Designing a minibinder against a mycobacterial TetR/AcrR family regulator

Our target is a TetR/AcrR family transcriptional regulator from Mycobacterium sp., with this sequence: MRNVERTLTRKAVGASSKVKKQARKATMDVGSRRSQRQRAARPSKGEIREAQILDVTERLLRTTPFVDITMDEIATRAGLSRSTMYFYFASKEDLLAGLLARTHDEIVGPTATLLNAGTTVDRAVRQVLEALLRSWRKHGPALRTFLETGLVSTEFGPRWRPTTNEIIDVVTQFIDRERAAGRLPAGPPSAHAVSSAVFWMVEHEMYELFRTRHTRAAEAELIETLALLWQRAMGAT

We start from this minibinder: NIKEYVRDLMDKIKKFFKDNGLNDKDRYVFKKFMRIAKHFKDRGDDDDDDFFDEEFEERKEYIQRKFRKFKRRVKRRRKKKKK

This is the structural model for those sequences.
């Protein structure tokens, strides 16, 4: 505000015109920044269109194996031209990777939050498993497709593997922290080895449950089993 | 013009990745940005269609926002490493 005279230019000593002008400018700058942040927080038309393409794809996966889905079918259902579709995604594998990124963001954040909540190890584990179960109810067909495609596709696999490692790392950090605090026993096994084994156990058990129709009783039984096995793997009592 | 915009965009993307390095996740993001920039270049003839102009501005905003969000994410990652 009074750049030449640092502190003293802020004084209201007869500083009528300049102070009012600088104050009005500062007010305008704050309002402008707030408007810019509000616009930046809202999705653009292109981001909305991207999300619509992902939504259509996820719906198709509920009834159609990924190998049978085409970019043309997705474009038709999204109400988009072929050219517009290829602007957003180079291939259906690139599209699947976009769906993976979105779905993964819905899992990794809550997992980290629940593990960092400062509850008991038992409660943290169970809350994470319950949140993951909700994600499988919502995204089961997509989550199955990520695993199935990730194991065999040379295009998709390298995009899928880092997402599994990110979740493993979140769990590893949790185990390391609980070990440092004395609430879990030290290794061996390393925190990473435990986290990796538990991740793949949980992932595949969820995959098998959601591959066919199942009951809420089967879900509850799986959560209880996984909660106990995960805790024993960490050496929790 | 479109060609100039595309060149500037490609240069900014290349510079950012050069200055900040690539991990495996970043490599796919880089490839995506370069593919999108090429898409603008291939459409860089002077098409005055009003519908095209509106779609062009939509796509321009999309890539700018994606790049801005990506830059923010990389900055956060680098701050975590420095802790």
């Amino acid at each position: 505000m009074r750049n030449v005279e640092r502190t003293l230019t802020r004084k209201a000593v007869g500083a009528s015109s300049k102070v009012k002008k600088q104050a009005r400018k500062a007010t305008m700058d704050v309002g402008s920044r707030r408007s810019q942040r509000q616009r930046a927080a809202r999705p653009s038309k292109g981001e909305i269109r991207e999300a619509q393409i992902l939504d259509v794809t996820e719906r198709l996966l509920r009834t159609t194996p990924f190998v049978d889905i085409t970019m043309d079918e997705i474009a038709t259902r999204a109400g988009l031209s072929r050219s517009t579709m290829y602007f957003y995604f180079a291939s259906k594998e690139d599209l699947l990777a976009g769906l993976l990124a979105r779905t993964h963001d819905e899992i990794v954040g809550p997992t980290a939050t629940l593990l960092n909540a400062g509850t008991t190890v038992d409660r943290a584990v169970r809350q994470v498993l319950e949140a993951l179960l909700r994600s499988w109810r919502k995204h089961g067909p997509a989550l199955r497709t990520f695993l199935e495609t990730g194991l065999v596709s040379t295009e998709f696999g390298p995009r899928w593997r880092p997402t599994t490692n990110e979740i493993i790392d979140v769990v590893t950090q949790f185990i390391d922290r609980e070990r440092a605090a004395g609430r879990l026993p030290a290794g061996p096994p390393s925190a990473h080895a435990v986290s990796s084994a538990v991740f793949w156990m949980v992932e595949h058990e969820m995959y098998e449950l959601f591959r066919t129709r199942h009951t809420r009783a089967a879900e509850a039984e799986l959560i209880e089993t996984l909660a106990l096995l995960w805790q024993r793997a960490m050496g929790a009592t | 013009n479109i060609k100039e915009y595309v060149r500037d965009l490609m240069d900014k993307i290349k510079k950012f990745f050069k200055d900040n390095g690539l991990n495996d996740k970043d490599r796919y993001v880089f490839k995506k940005f370069m593919r999108i920039a090429k898409h603008f270049k291939d459409r860089g003839d002077d098409d005055d269609d009003d519908f095209f102009d509106e779609e062009f501005e939509e796509r321009k905003e999309y890539i700018q926002r994606k790049f801005r969000k990506f830059k923010r994410r990389v900055k956060r990652r680098r701050k975590k490493k420095k802790k």

Nothing here is measured at the bench; every structure and every effect on binding is a computational prediction.

Our first mutant changes tyrosine 28 to valine and tyrosine 62 to glutamine, and is predicted to be a severely compromised binder. In the starting design, Tyr28 on helix 2 rests against the target's Arg159. Tyr62 on helix 3 nestles among the target's Gly46, Glu47, Glu50, Phe87 and Tyr88, and hydrogen bonds to Glu50. The mutant has no reliable pose, plausibly because smaller side chains cannot cover what those rings cover. The starting design remains the current lead.

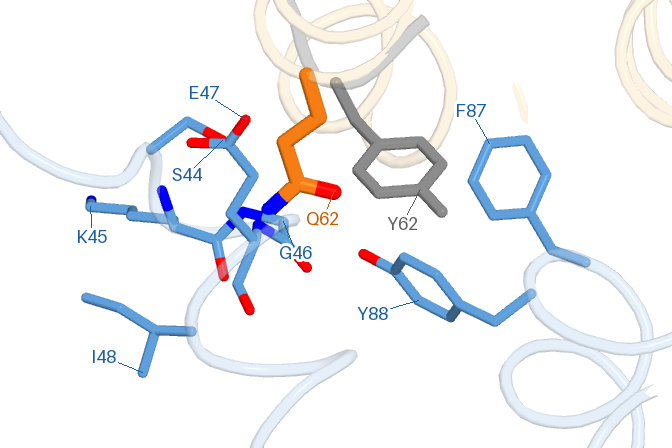
Tyrosine 62 to glutamine, overlaid on the earlier pose near target Glu47, Phe87 and Tyr88, with the old side chain gray, the new one orange and target residues blue. Dashes in these pictures mark polar contacts in a single prediction; the text follows the consensus of the predictions, so the two can differ.

Next we take phenylalanine 40 to proline and lysine 69 to arginine. The model says this greatly weakens the interface, and it cannot place the binder with confidence. Lys69 forms a salt bridge with the target's Glu47, which arginine could in principle keep. Phe40 has no steady contact, but it sits in helix 2, so I suspect proline, which disrupts a helix's backbone hydrogen bonds.

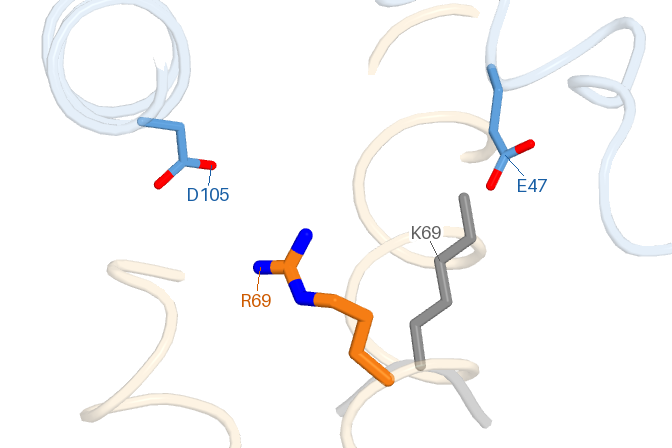
Lysine 69 to arginine, overlaid on the earlier pose near target Glu47 and Asp105.

Following arginine 35 to isoleucine and glutamate 55 to aspartate, predicted binding is reduced. From helix 2, Arg35 hydrogen bonds to the target's backbone at Tyr86, Phe87 and Tyr88, while Glu55 only grazes its Thr84. Isoleucine's side chain cannot make those bonds, which may contribute, though the mutant's pose is too uncertain to tell.

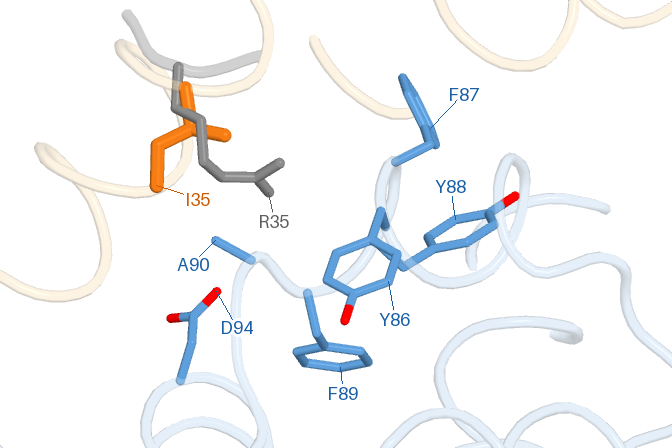
Arginine 35 to isoleucine, with target Tyr86, Phe87, Tyr88 and Ala90.

Now consider phenylalanine 52 to threonine with arginine 59 to glutamine. Together they stabilize the modelled complex, and this becomes the current lead. Loop position 52 has no steady contact either way, and position 59 on helix 3 leans on the target's Phe87 both before and after. The gain may be indirect: the binder shifts, settling Phe51 against the target's Ser83 and Thr84 and pairing Glu54 with its Lys45.

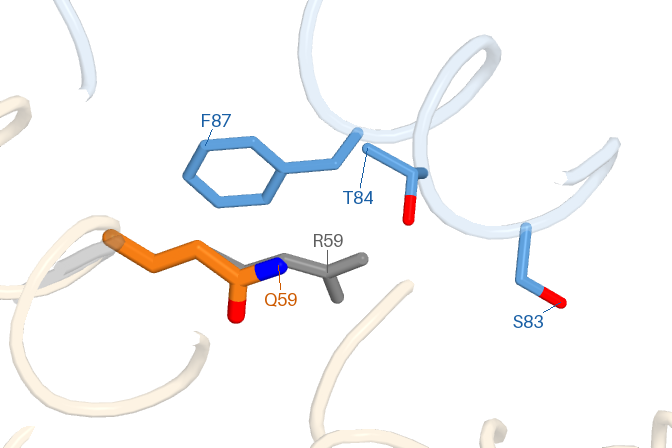
Arginine 59 to glutamine, with target Ser83, Thr84 and Phe87.

For isoleucine 36 to phenylalanine and lysine 66 to arginine, the prediction is essentially no change in affinity. Position 36 on helix 2 still touches the target's Phe87, and position 66 on helix 3 keeps its salt bridge to Glu50. Each swap preserves the chemistry it replaces, and neither is carried forward.

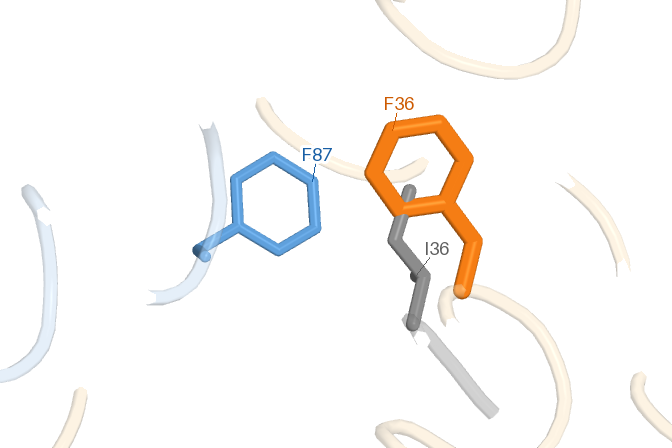
Isoleucine 36 to phenylalanine, beside target Phe87.

Changing tyrosine 5 to aspartate, histidine 39 to arginine and phenylalanine 40 to leucine yields a binder expected to grip more firmly, and we keep all three. On helix 2, His39 touches only the target's Phe87, whereas the longer Arg39 also lies against Tyr86 and hydrogen bonds to the backbone of Ser83. Leu40 preserves a Phe87 contact that Phe40 makes in the shifted pose, and position 5 stays off the interface. Arginine's reach may outweigh small losses at binder Arg35 and Arg65, but no mutant isolates it.

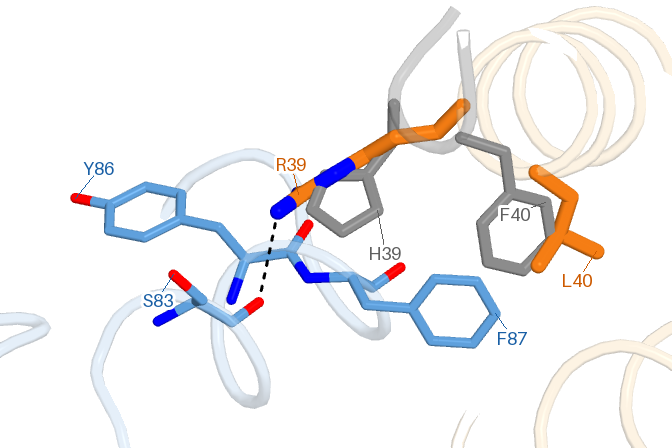
Histidine 39 to arginine and phenylalanine 40 to leucine, with target Ser83, Tyr86 and Phe87.

The mutant with lysine 32 to glutamine and glutamate 58 to aspartate behaves as a poorer binder in the model. Lys32 on helix 2 pairs with the target's Asp94 and bonds to the backbone of Tyr88; neutral glutamine does neither. Glu58 on helix 3 forms salt bridges with the target's Lys45 and Arg49, and aspartate loses both, perhaps because it is one carbon shorter. The binder also shifts, and Arg39 releases the target's Ser83.

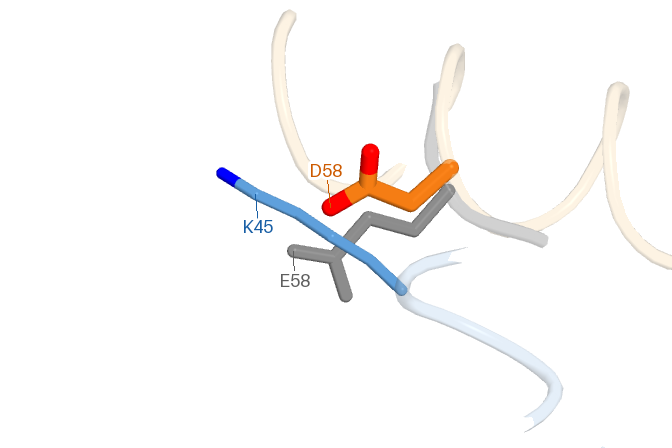
Glutamate 58 to aspartate beside target Lys45, with the old binder overlaid on the new pose.

Then come tyrosine 28 to tryptophan, tyrosine 62 to aspartate and lysine 66 to tyrosine. The model says the interface is much weaker, and offers no dependable pose. Tryptophan must fit where Tyr28 meets the target's Pro158 and Arg159. Meanwhile, we put a negative charge beside the target's Glu47 and Glu50 and remove the lysine that pairs with Glu50, so repulsion is a reasonable guess.

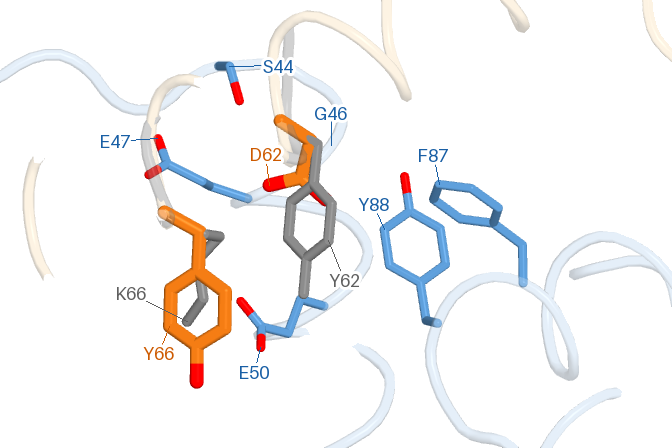
Tyrosine 62 to aspartate and lysine 66 to tyrosine, overlaid on the earlier pose near target Glu47, Glu50 and Phe87.

After aspartate 49 to glutamate, phenylalanine 51 to tryptophan and glutamate 58 to lysine, computed binding falls sharply, with no trustworthy pose. In the binder's loop, Asp49 has no steady contact, and Phe51 lies on the target's Ser83 and Thr84, where tryptophan might be crowded. Lysine at 58 would face the target's Lys45 and Arg49, turning attraction into repulsion.

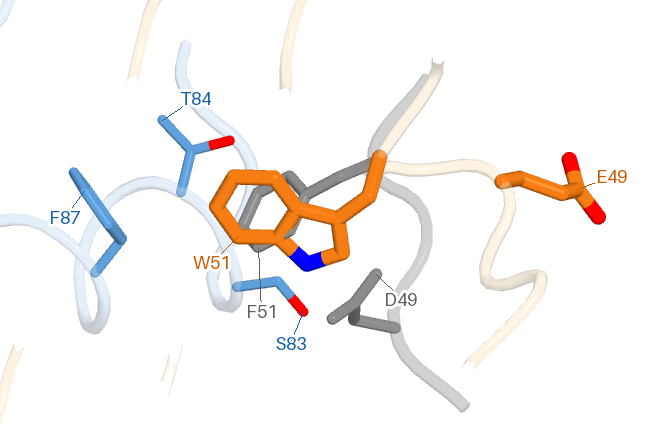
Phenylalanine 51 to tryptophan and aspartate 49 to glutamate, overlaid on the earlier pose near target Ser83, Thr84 and Phe87.

Pairing aspartate 50 to asparagine with glutamate 58 to lysine strongly destabilizes the predicted complex. Again the placement is unresolved. Asp50, in the loop, merely brushes the target's Ser81 and Ser83. Since this mutant and the previous one share the charge reversal at 58, that swap is the likelier cause.

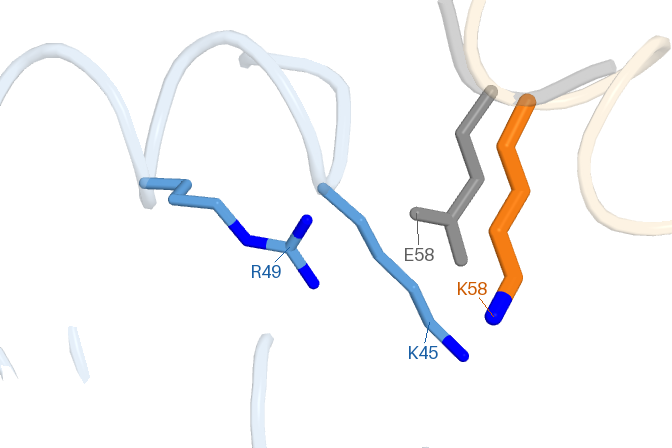
Glutamate 58 to lysine, with target Lys45 and Arg49.

For arginine 35 to leucine, glutamate 54 to aspartate and lysine 69 to arginine, we predict about the same affinity, so the current lead stays. Leu35 gives up the bonds to the target's backbone and Asp54 loses its Lys45, while Arg69 holds on to Glu47. As the binder shifts, Lys25 and Lys32 lose their salt bridges, but Tyr28 and Arg39 gain hydrogen bonds, perhaps compensating. So Arg35 is not indispensable, and tolerance of Arg69 supports our earlier suspicion of proline.

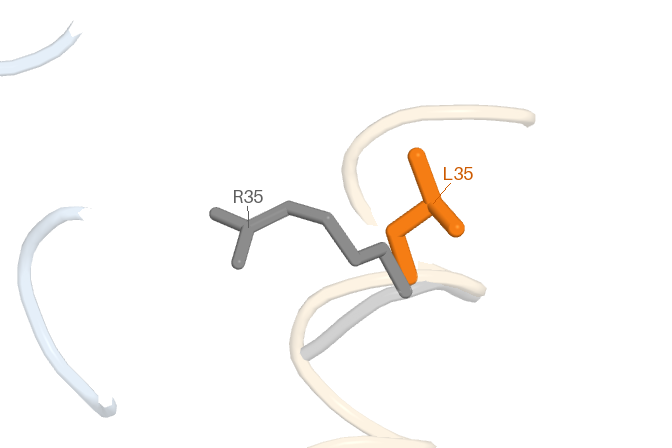
Arginine 35 to leucine, with the old binder overlaid on the new pose and no target residue close enough to draw.

Taking phenylalanine 51 to tyrosine and glutamate 55 to alanine gives a binder expected to hold about as firmly, and we set it aside. Both positions lose touch with the target's Ser83 and Thr84 patch. The pose adjusts, however, and binder Arg43 bonds to Ser83 while Arg35 regains the backbone of Tyr88, which may balance things.

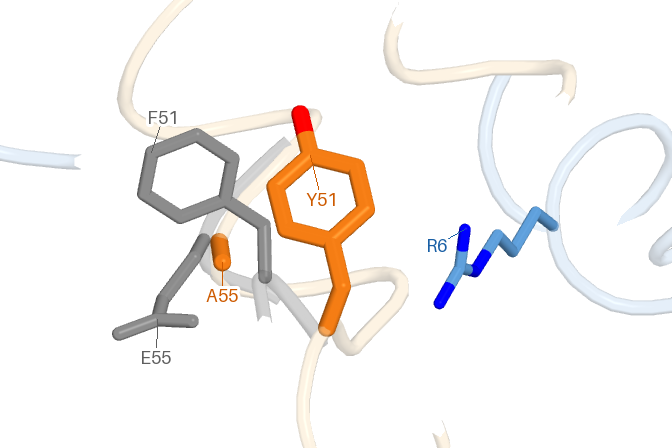
Phenylalanine 51 to tyrosine and glutamate 55 to alanine near target Arg6, with the old binder overlaid on the new pose.

The mutant with lysine 32 to tyrosine, aspartate 50 to glutamine and aspartate 53 to glutamate is computed to be roughly equivalent to the current lead, and is not kept. Tyr32 loses the target's Asp94 and Tyr88, Gln50 makes only glancing contacts, and Glu53 newly meets Arg10 and Lys11 near the target's amino terminus. This is a different pose, so it says little about what the original one tolerates.

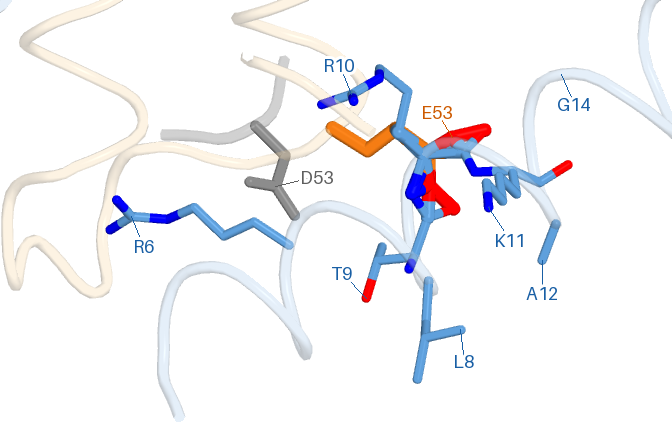
Aspartate 53 to glutamate near target Arg10 and Lys11, with the old binder overlaid on the new pose.

With isoleucine 36 to asparagine and tyrosine 62 to histidine, the model says the interface weakens greatly. Asn36 scarcely reaches the target's Phe87. His62 keeps most of tyrosine's contacts, including the bond to Glu50, but loses Glu47. The binder shifts, and despite some new contacts, Lys25, Lys32 and Arg39 each lose a polar link. Perhaps two smaller side chains seat it less well.

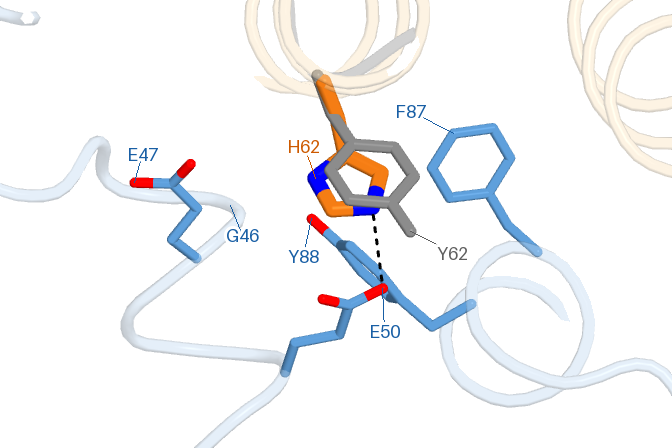
Tyrosine 62 to histidine among target Gly46, Glu47, Glu50, Phe87 and Tyr88, with the old binder overlaid on the new pose.

Following isoleucine 36 to glutamine and lysine 60 to phenylalanine, predicted binding is enhanced, giving us a new current lead. Gln36 keeps the contact with the target's Phe87 and adds hydrogen bonds to the backbone of Phe87 and Tyr88. Its extra carbon may give it reach that asparagine lacks. Position 60 on helix 3 has no steady contact either way, though an indirect effect is possible. Binder Arg43, Glu55 and Ile63 engage the target as Leu40 and Phe51 let go.

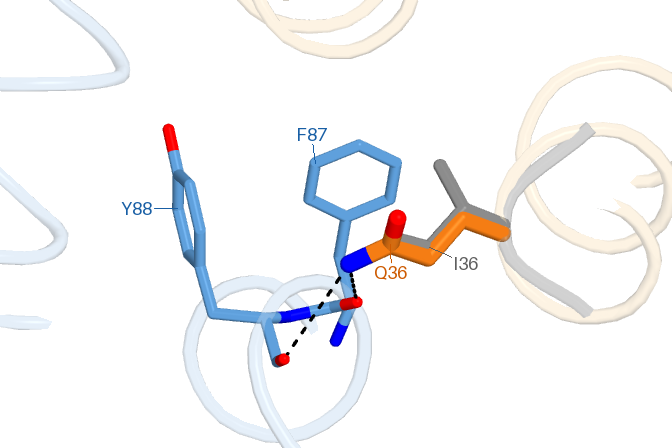
Isoleucine 36 to glutamine beside target Phe87 and Tyr88, with the old binder overlaid on the new pose.

Swapping phenylalanine 17 to lysine and glutamate 57 to leucine leaves the modelled complex about as stable. Position 17 on helix 1 remains off the interface. The pose shifts and Leu57 on helix 3 picks up the target's Leu8, with no evident benefit, so we keep neither.

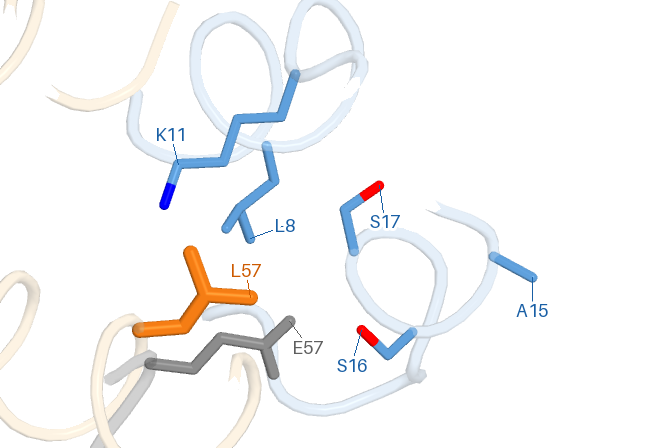
Glutamate 57 to leucine, near target Leu8 and Lys11.

For arginine 35 to valine and glutamate 58 to glutamine, the predicted outcome is a loss of affinity. Val35 has no steady contact, and neutral Gln58 touches the target's Lys45 but loses the salt bridge to Arg49. Binder Glu55 takes over that bridge in a shifted pose, while the bonds from Glu55 to Thr84 and Arg39 to Ser83 break. Because leucine is tolerated at 35 in another mutant, I lean toward the change at 58 as the cause.

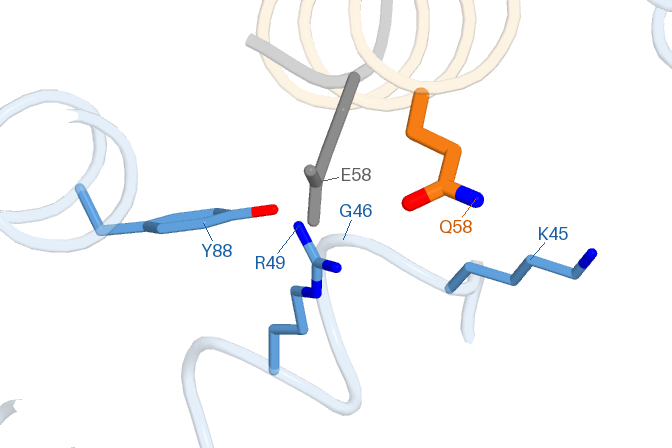
Glutamate 58 to glutamine, with target Lys45, Gly46 and Arg49.

The best design overall carries Asp5, Gln36, Arg39, Leu40, Thr52, Gln59 and Phe60. It is predicted to bind far better than the start, with a confidently modelled interface.

Here is its sequence: NIKEDVRDLMDKIKKFFKDNGLNDKDRYVFKKFMRQAKRLKDRGDDDDDDFTDEEFEEQFEYIQRKFRKFKRRVKRRRKKKKK

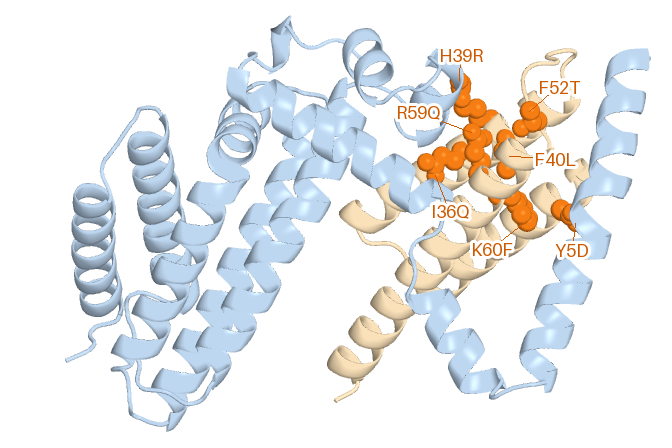
The final complex, with the target pale blue, the binder pale orange and side chains that differ from the start as orange spheres.

So what does this target want? The predictions favor binder helices 2 and 3 gathered around its Phe87. On helix 2, they favor long polar side chains, Arg35, Gln36 and Arg39, that lie against the target and bond to its backbone at Ser83 and from Tyr86 to Tyr88. Further along, binder Lys32 and Lys25 pair with the target's Asp94 and Glu166, and Tyr28 covers its Arg159.

On helix 3, they favor Tyr62 at the center, acidic Glu54 and Glu58 facing the target's Lys45 and Arg49, and positive side chains at 65, 66 and 69 facing its Glu47 and Glu50. They argue against proline in helix 2, a smaller residue at 62, and shortening, neutralizing or reversing Glu58. Every mutant that replaces Tyr62 or Glu58 is predicted to bind less well, although each also carries other swaps.